The target is a flagellar associated protein from Scenedesmaceae.

Target sequence: MSCSPNKADKDPQLEESDFDRETARLTVRMLTARAAGVVLQNVAQVDDFKAAWLQEHFKQNPPIEGNDFLTNLLEANPVYATDPYTGAAYHINPAAIASAVLVTREALAAKLSKSITPNVQGANISIMRSHLERHTYVSGSNDYVKPSFRQYRNRRQPQQERLTQ

Starting binder: MRKRRRRRLRKHIKFLKALMTFLREFIKDEEEGADGDESEFFIEKLKEILEEVEELYEEAVKALEEVS

Co-folded model of the target and the binder:
Amino acid sequence: MSCSPNKADKDPQLEESDFDRETARLTVRMLTARAAGVVLQNVAQVDDFKAAWLQEHFKQNPPIEGNDFLTNLLEANPVYATDPYTGAAYHINPAAIASAVLVTREALAAKLSKSITPNVQGANISIMRSHLERHTYVSGSNDYVKPSFRQYRNRRQPQQERLTQ
Amino acid sequence: MRKRRRRRLRKHIKFLKALMTFLREFIKDEEEGADGDESEFFIEKLKEILEEVEELYEEAVKALEEVS
Repeated sequence: MSCSPNKADKDPQLEESDFDRETARLTVRMLTARAAGVVLQNVAQVDDFKAAWLQEHFKQNPPIEGNDFLTNLLEANPVYATDPYTGAAYHINPAAIASAVLVTREALAAKLSKSITPNVQGANISIMRSHLERHTYVSGSNDYVKPSFRQYRNRRQPQQERLTQ
Repeated sequence: MRKRRRRRLRKHIKFLKALMTFLREFIKDEEEGADGDESEFFIEKLKEILEEVEELYEEAVKALEEVS
């Protein structure tokens, strides 16, 4: 394995740069696949229709693809369906599911090692920035909150109360 | 630089061990819940990642021996 010059990134790991990149790539793919499985398991406990849709989506877009899987899920079309037997209405928001996977992946990264967490956080921000740029014709700071995925539940509560107070 | 390479390789090897452990546990959990061809395909892909990580681990150990 040959040494590459290390320069603009401030990482002194010249000889191992390709090695670190491959390790990060495999780690991201593994964390994404695990996070997707956790999210599917959680959905399956409360919503059989959404779980079935998600399982089929995973077959067509395997979570092992890592960031590409997340991008594709985030951009998937919402589903509005009615159970033909019961008449119950179902709504699947793939972007919300993708957000849950991003949050779960970041939590798993933190449990695995603090050394990979910045890489996963950076990927999550990049994925969400690209999505917002394509789907938000008004770039409001209220809609674009990069760190909010780590603090989604807690930030909703305090943010709402700050506005009323 | 060569003088910091041993330290980075040791850190890298430690991380790869943790990653292999995490991935082996993930595969075990999926195998326990397996219920069809889709689960088997997913498990096969996880095992492919594990093999790639194991290869990186072996390469890192070999590189550390070469700089020892």

Every structure here is computed, and every verdict on binding is a prediction from those models, not a measurement.

Could A60V weaken the starting binder's predicted interaction with the target?

Result: Unlikely; it should strengthen it greatly. Ala60, in the binder's second helix, only grazes target Phe19, whereas valine packs against the ring. The larger hydrophobic side chain probably fills a gap, though the pose also shifts. This candidate becomes the current lead.

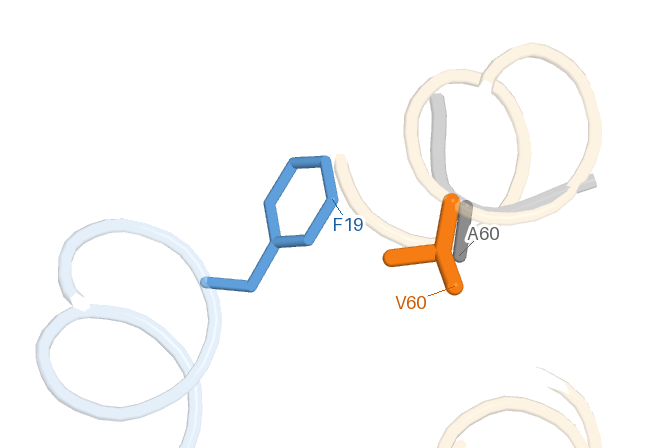
A60V beside target Phe19, with the old side chain gray, the new one orange and target residues blue. Here and below, any dashes link polar atoms that lie close in one sampled model; the text goes by what most predictions agree on, which may be fewer bonds.

How does predicted binding shift, if at all, with R5M/F42M/L56T?

Result: It shifts sharply downward. In the first helix, Met5 loses arginine's salt bridge to target Glu16. In the second, Met42 reaches more of the target, but the short Thr56 gives up leucine's packing on target Phe19, Glu22 and Thr23. Either loss could matter.

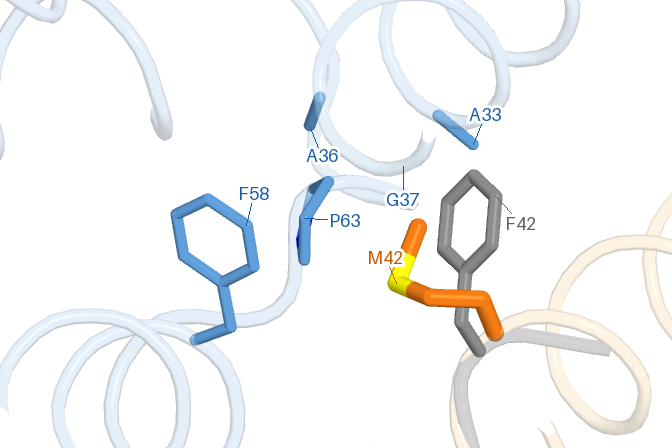
F42M near target Ala33, Ala36, Gly37 and Pro63.

Is E25R/E52A/L56Y expected to enhance affinity, reduce it or leave it alone?

Result: Strongly affinity-reducing in the model, which finds no reliable pose. Binder Glu25 hardly touched the target, but Ala52 cannot replace glutamate's salt bridges to target Arg25 and Arg29, and tyrosine may be too large for Leu56's site.

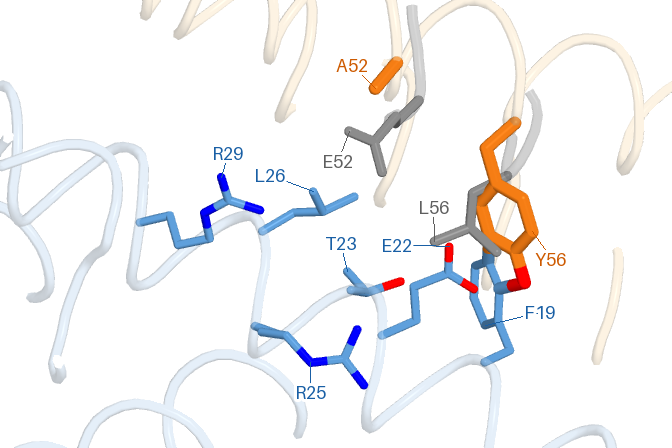
L56Y and E52A near target Phe19, Glu22, Arg25 and Arg29.

Could F22M/E38D/E59I weaken the modelled interaction?

Result: Unlikely; it should stay similar. Binder Met22 keeps phenylalanine's contacts with target Met30, Lys111 and Leu112 and adds Leu108. The shorter Asp38 loses a salt bridge to target Lys59, while Ile59 packs on target Phe19 as glutamate did. The current lead stays.

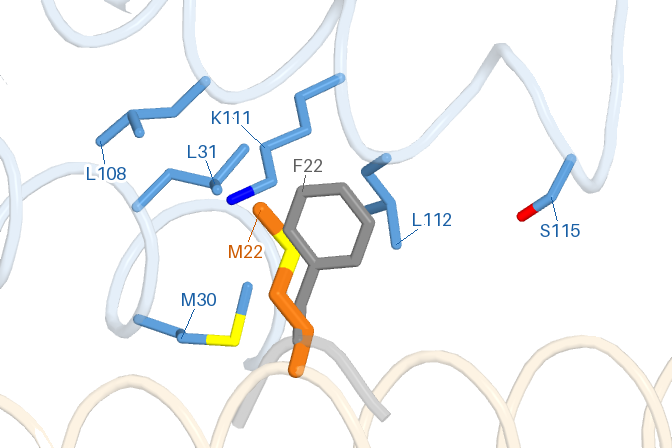
F22M among target Met30, Leu108, Lys111 and Leu112.

Which way does predicted binding move with L19Y/L23F/A63G?

Result: Far downward. Binder Tyr19 gains hydrogen bonds to target Thr27 and the Thr23 backbone, and Phe23 keeps leucine's contact with target Met30. Gly63, however, loses target Phe19, and glycine tends to destabilise helices. The new bonds apparently cannot offset the costs.

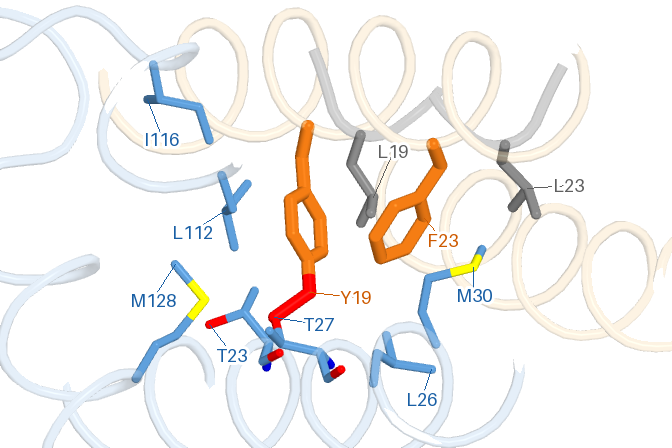
L19Y and L23F near target Thr23, Thr27, Met30 and Leu112.

How would you classify the predicted effect of H12L on affinity?

Result: Affinity-reducing. His12, in the binder's first helix, packs on target Phe19 and hydrogen-bonds to target Asp20 and Thr23. Leucine keeps the contact with the ring but can form neither bond, which suggests that this site needs more than a hydrophobic group.

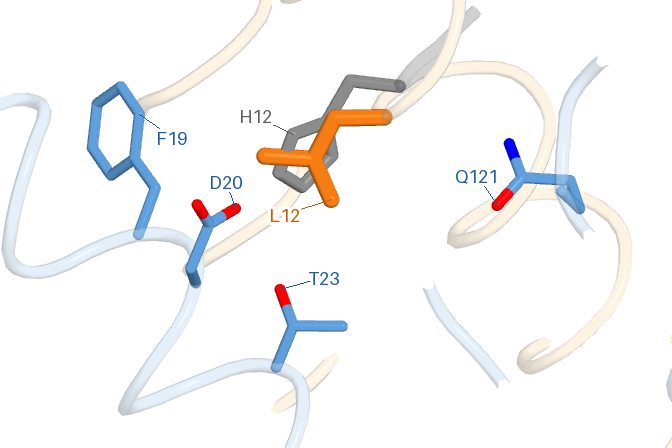
H12L beside target Phe19, Asp20 and Thr23.

Could F15H/E30Y/K62F weaken the predicted interaction?

Result: Unlikely; it should strengthen it. In the first helix, His15 gives up phenylalanine's contact with target Leu112 but hydrogen-bonds to target Thr27. Tyr30 bonds to target Arg34, where glutamate had no firm partner. Position 62 makes no lasting contact before or after. The new bonds may explain the gain, and all three mutations enter the current lead.

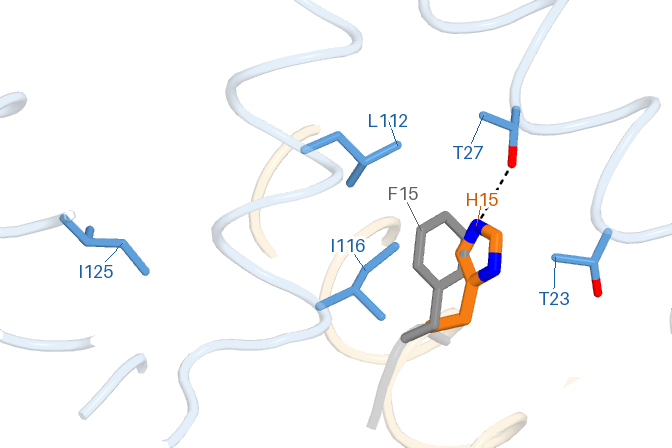
F15H near target Thr23, Thr27, Leu112 and Ile116.

What happens to modelled binding with E25H/F42M/I49A?

Result: It falls steeply. Binder Phe42 covered target Ala33, Ala36, Gly37, Phe58 and Pro63, and methionine retains only Pro63. Ala49 keeps target Ile64 but loses Arg29 and Met30, while His25 finds no partner. Thinner packing along the second helix is the likely cause.

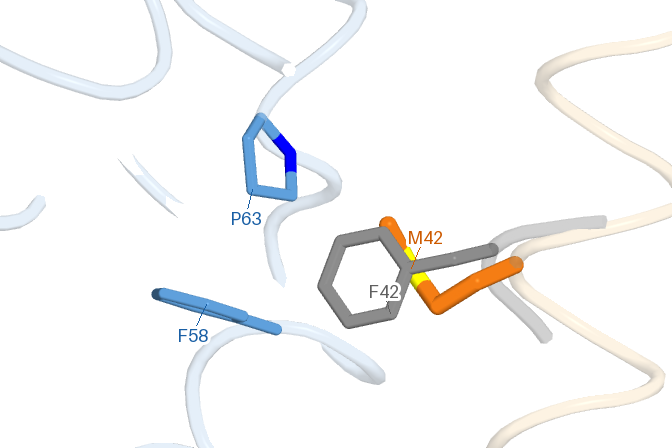
F42M beside target Phe58 and Pro63.

Where does H12K/L23W/E52T fall: predicted to enhance affinity, reduce it or neither?

Result: It is predicted to reduce it severely, and no convincing pose emerges. The mutations replace the binder's hydrogen bond donor to target Asp20, put a bulky ring where leucine met target Met30, and remove the charge paired with target Arg29. Their effects cannot be separated.

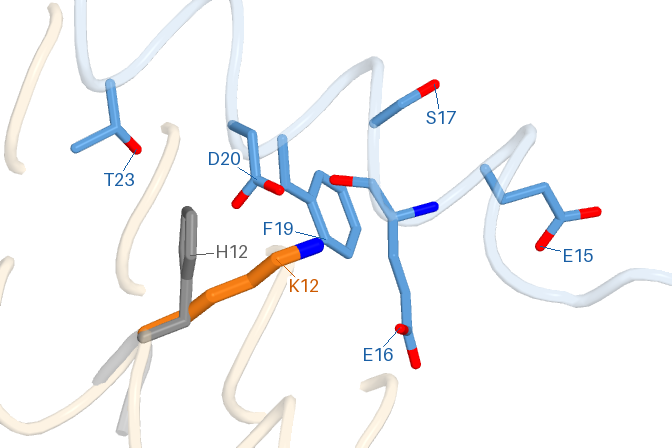
H12K near target Phe19, Asp20 and Thr23.

Could L9V/L23K/L56I weaken the computed interaction?

Result: Yes, it likely weakens it greatly, with the model unable to settle on a pose. Binder Leu9 and Leu56 both packed on target Phe19, and their branched replacements may fit less well. Lys23 also brings a charge to where leucine met the nonpolar target Met30.

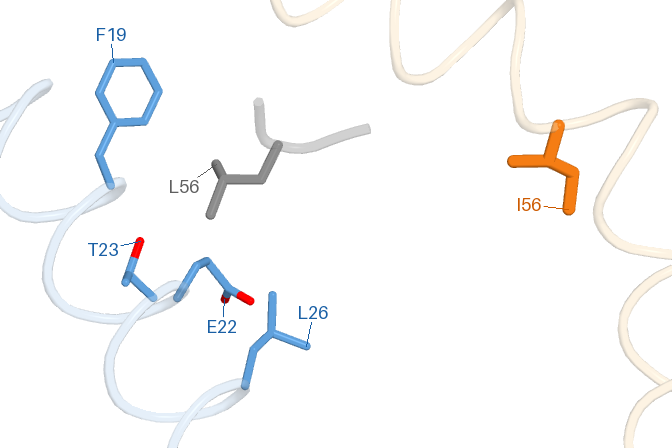
L56I near target Phe19, Glu22, Thr23 and Leu26.

Does predicted binding shift with R8M?

Result: Not appreciably. Arg8, in the binder's first helix, packs on target Glu16 and forms a salt bridge with it. Methionine keeps only the packing, so the bridge seems dispensable here. The current lead retains arginine.

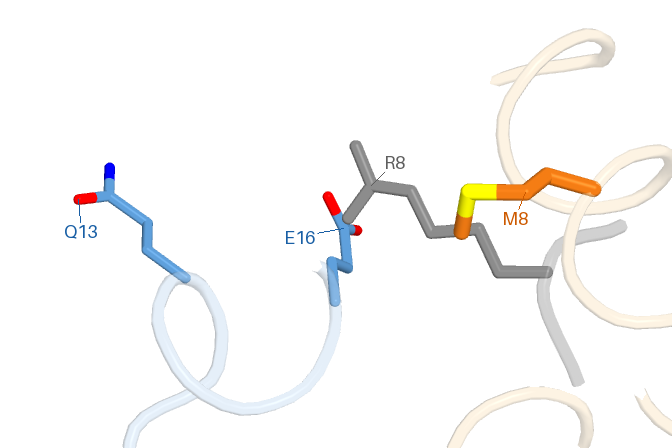
R8M beside target Gln13 and Glu16.

Should we expect L19F to be affinity-enhancing, affinity-reducing or neutral?

Result: Strongly affinity-reducing, by prediction. In the first helix, phenylalanine keeps leucine's contacts with target Thr27 and Met30 but trades Leu112 for Leu26. Binder His15 also loses its bond to target Thr27. An aromatic ring may disturb the neighbouring packing, which would fit the earlier tyrosine candidate too.

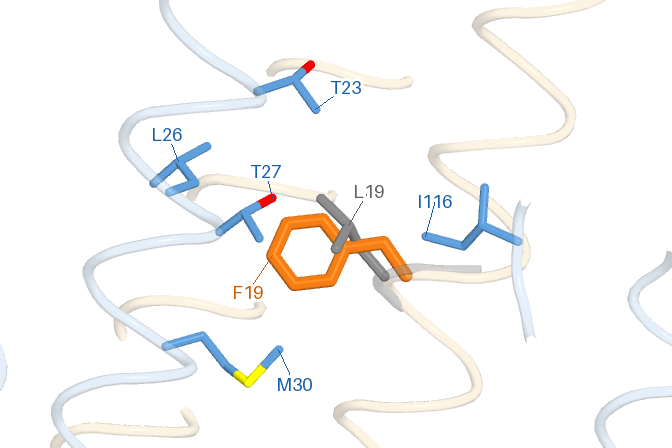
L19F among target Leu26, Thr27 and Met30.

Could L23M/F42W/E48N weaken the modelled interaction?

Result: Yes, it likely weakens it considerably. Binder Met23 still meets target Met30, and Asn48 loses only a glancing contact with target Ile64. Trp42 leaves target Ala33, Ala36 and Gly37 and leans toward Lys59 and Pro62, perhaps because it is too large for phenylalanine's place.

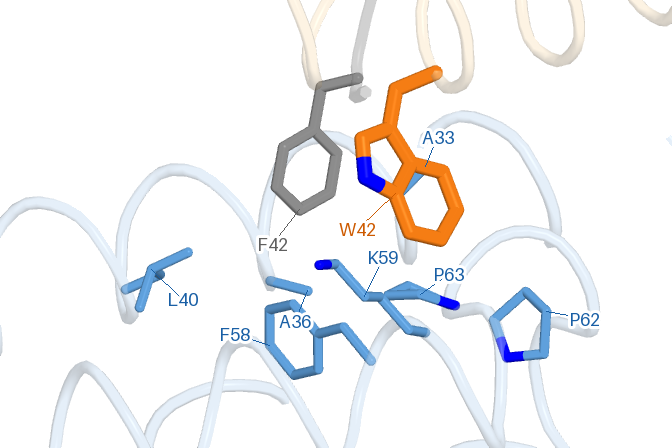
F42W near target Ala33, Phe58, Lys59, Pro62 and Pro63.

How does computed binding respond to K14E/F42R/V60N?

Result: It drops sharply. Binder Arg42 merely brushes target Leu40 and Phe58, abandoning a nonpolar patch that probably suits its charge poorly. Asn60 still touches target Phe19, though with a polar group, and Glu14 loses lysine's faint contact with target Ile116.

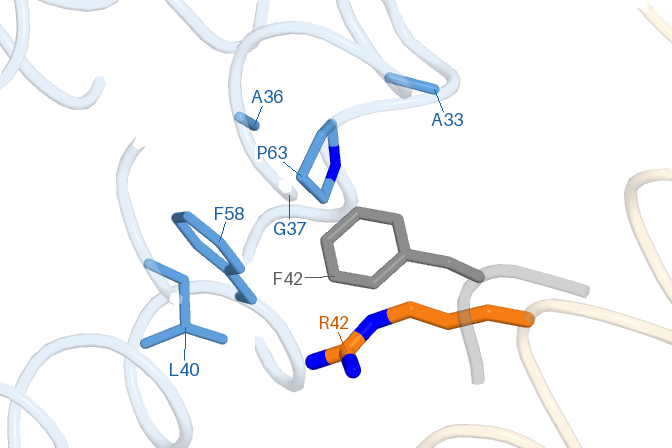
F42R near target Ala36, Leu40, Phe58 and Pro63.

Into which class does H12R fall for predicted affinity?

Result: Affinity-reducing, by a wide margin. Arginine might seem a natural partner for target Asp20, yet it loses histidine's packing and hydrogen bond there and keeps only target Phe19. As with leucine, the inference is that histidine's compact polar ring fits in a way the replacement cannot.

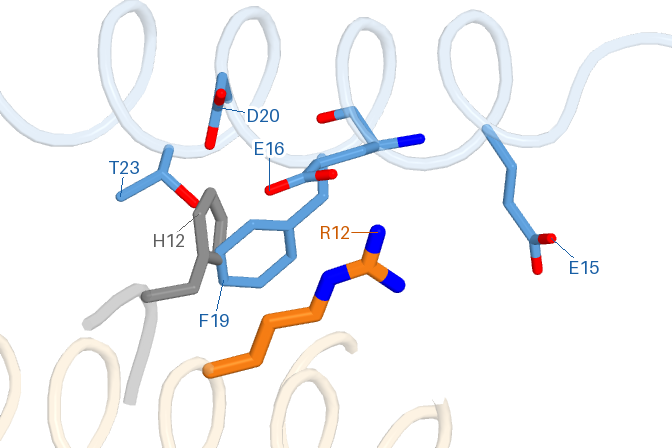
H12R beside target Phe19 and Asp20.

Could R5Y/L23F/K45I weaken the predicted interaction?

Result: Unlikely; it should strengthen it. Binder Arg5 had only loose contacts by this stage, whereas tyrosine packs on target Pro12 and hydrogen-bonds to Glu15. Phe23 adds target Thr27 to Met30, and Ile45 adds target Pro63 to Ile64. Broader packing plausibly outweighs the loss of binder His15's bond to target Thr27. All three mutations join the current lead, though none is tested alone.

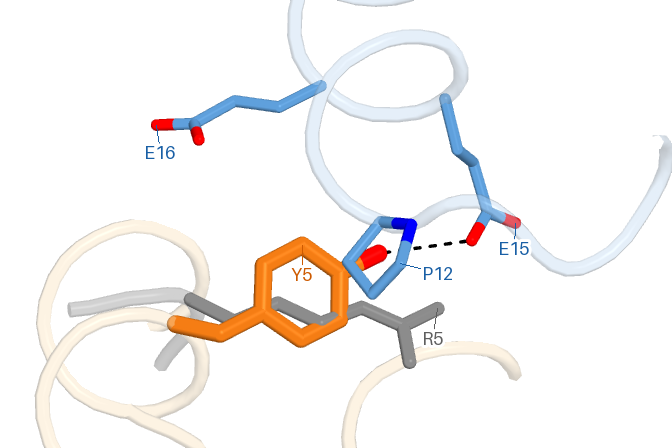
R5Y beside target Pro12, Glu15 and Glu16.

How does predicted binding change, if at all, with R8Y/E25K/E52N?

Result: It shifts far downward, leaving no dependable pose. Binder Glu25 had no steady partner, and Arg8's bridge to target Glu16 seemed dispensable earlier. Suspicion falls on the neutral Asn52, which cannot form salt bridges with target Arg25 and Arg29, although a poor fit of Tyr8 remains possible.

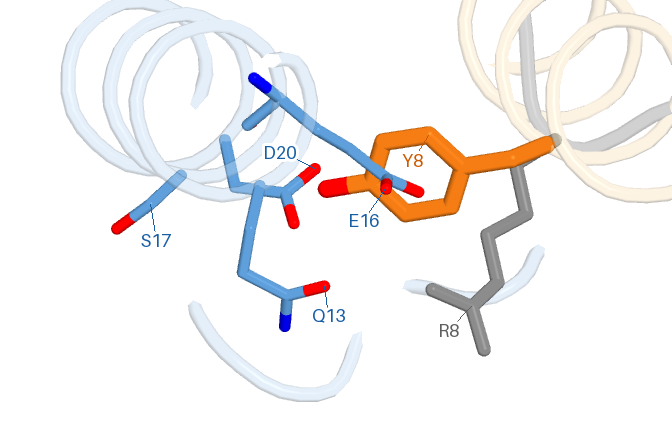
R8Y near target Gln13, Glu16 and Asp20.

Is I45W/E52D/Y57N predicted to raise affinity, lower it or be neutral?

Result: It is predicted to lower it greatly. Binder Trp45 spreads onto target Phe58, Lys59 and Pro62 as the pose shifts. The shorter Asp52 holds target Arg29 but loses Arg25, so charge alone may not suffice. Position 57 has no steady target contact, though replacing its tyrosine could affect the binder's fold.

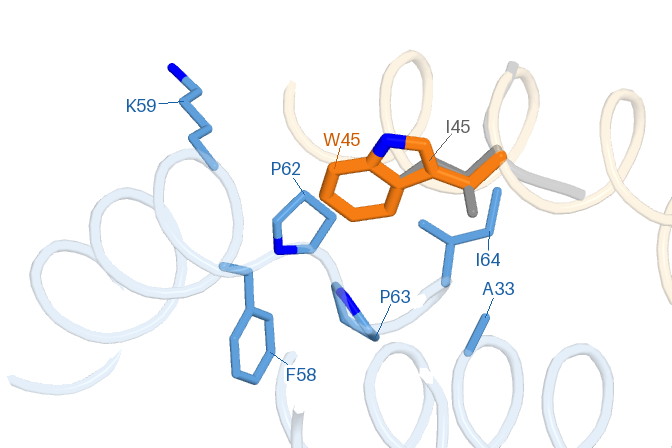
I45W near target Phe58, Lys59, Pro62, Pro63 and Ile64.

Could E48L weaken the modelled interaction?

Result: Unlikely; it should stay similar. In the second helix, leucine packs on target Ile64 just as glutamate did, while binder Phe42 slips off target Pro63. Extra hydrophobicity brings no evident benefit, and the current lead stays.

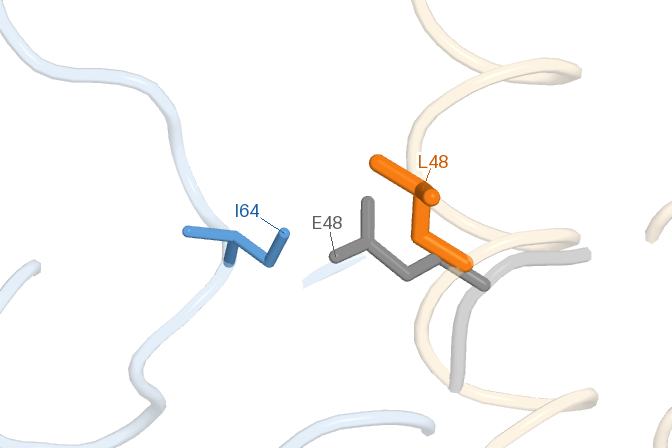
E48L beside target Ile64.

The best design overall carries A60V, F15H/E30Y/K62F and R5Y/L23F/K45I. It has a confidently modelled interface and is predicted to bind far better than the start.

Final binder: MRKRYRRRLRKHIKHLKALMTFFREFIKDYEEGADGDESEFFIEILKEILEEVEELYEEVVFALEEVS

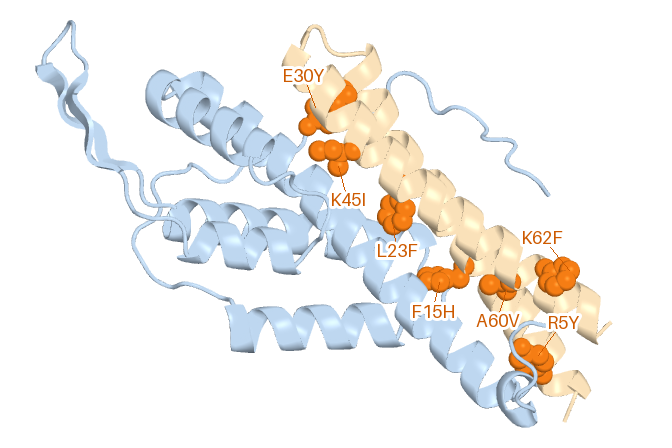
The final complex, with the target pale blue, the binder pale orange and side chains that differ from the start as orange spheres.

What, then, does this target want? The predictions favor hydrophobic cover for target Phe19 from binder Leu9, Leu56, Val60 and Ala63, with Val60 the only gain traced to a single mutation. Beside them, binder His12 supplies hydrogen bonds to target Asp20 and Thr23. Binder Leu19, Phe22, Phe23 and Phe26 pack across the surface around target Met30 and Leu112, while binder Phe42, Ile45 and Ile49 cover the patch around target Ala36, Phe58, Pro63 and Ile64.

The models also favor a full-length glutamate at binder position 52 for target Arg25 and Arg29, and accommodate tyrosines at 5 and 30 that bond to target Glu15 and Arg34. They argue against leucine or arginine at binder position 12 and an aromatic ring at 19. Replacing binder Phe42, Glu52 or Leu56 also looks risky, although each was changed only alongside other mutations.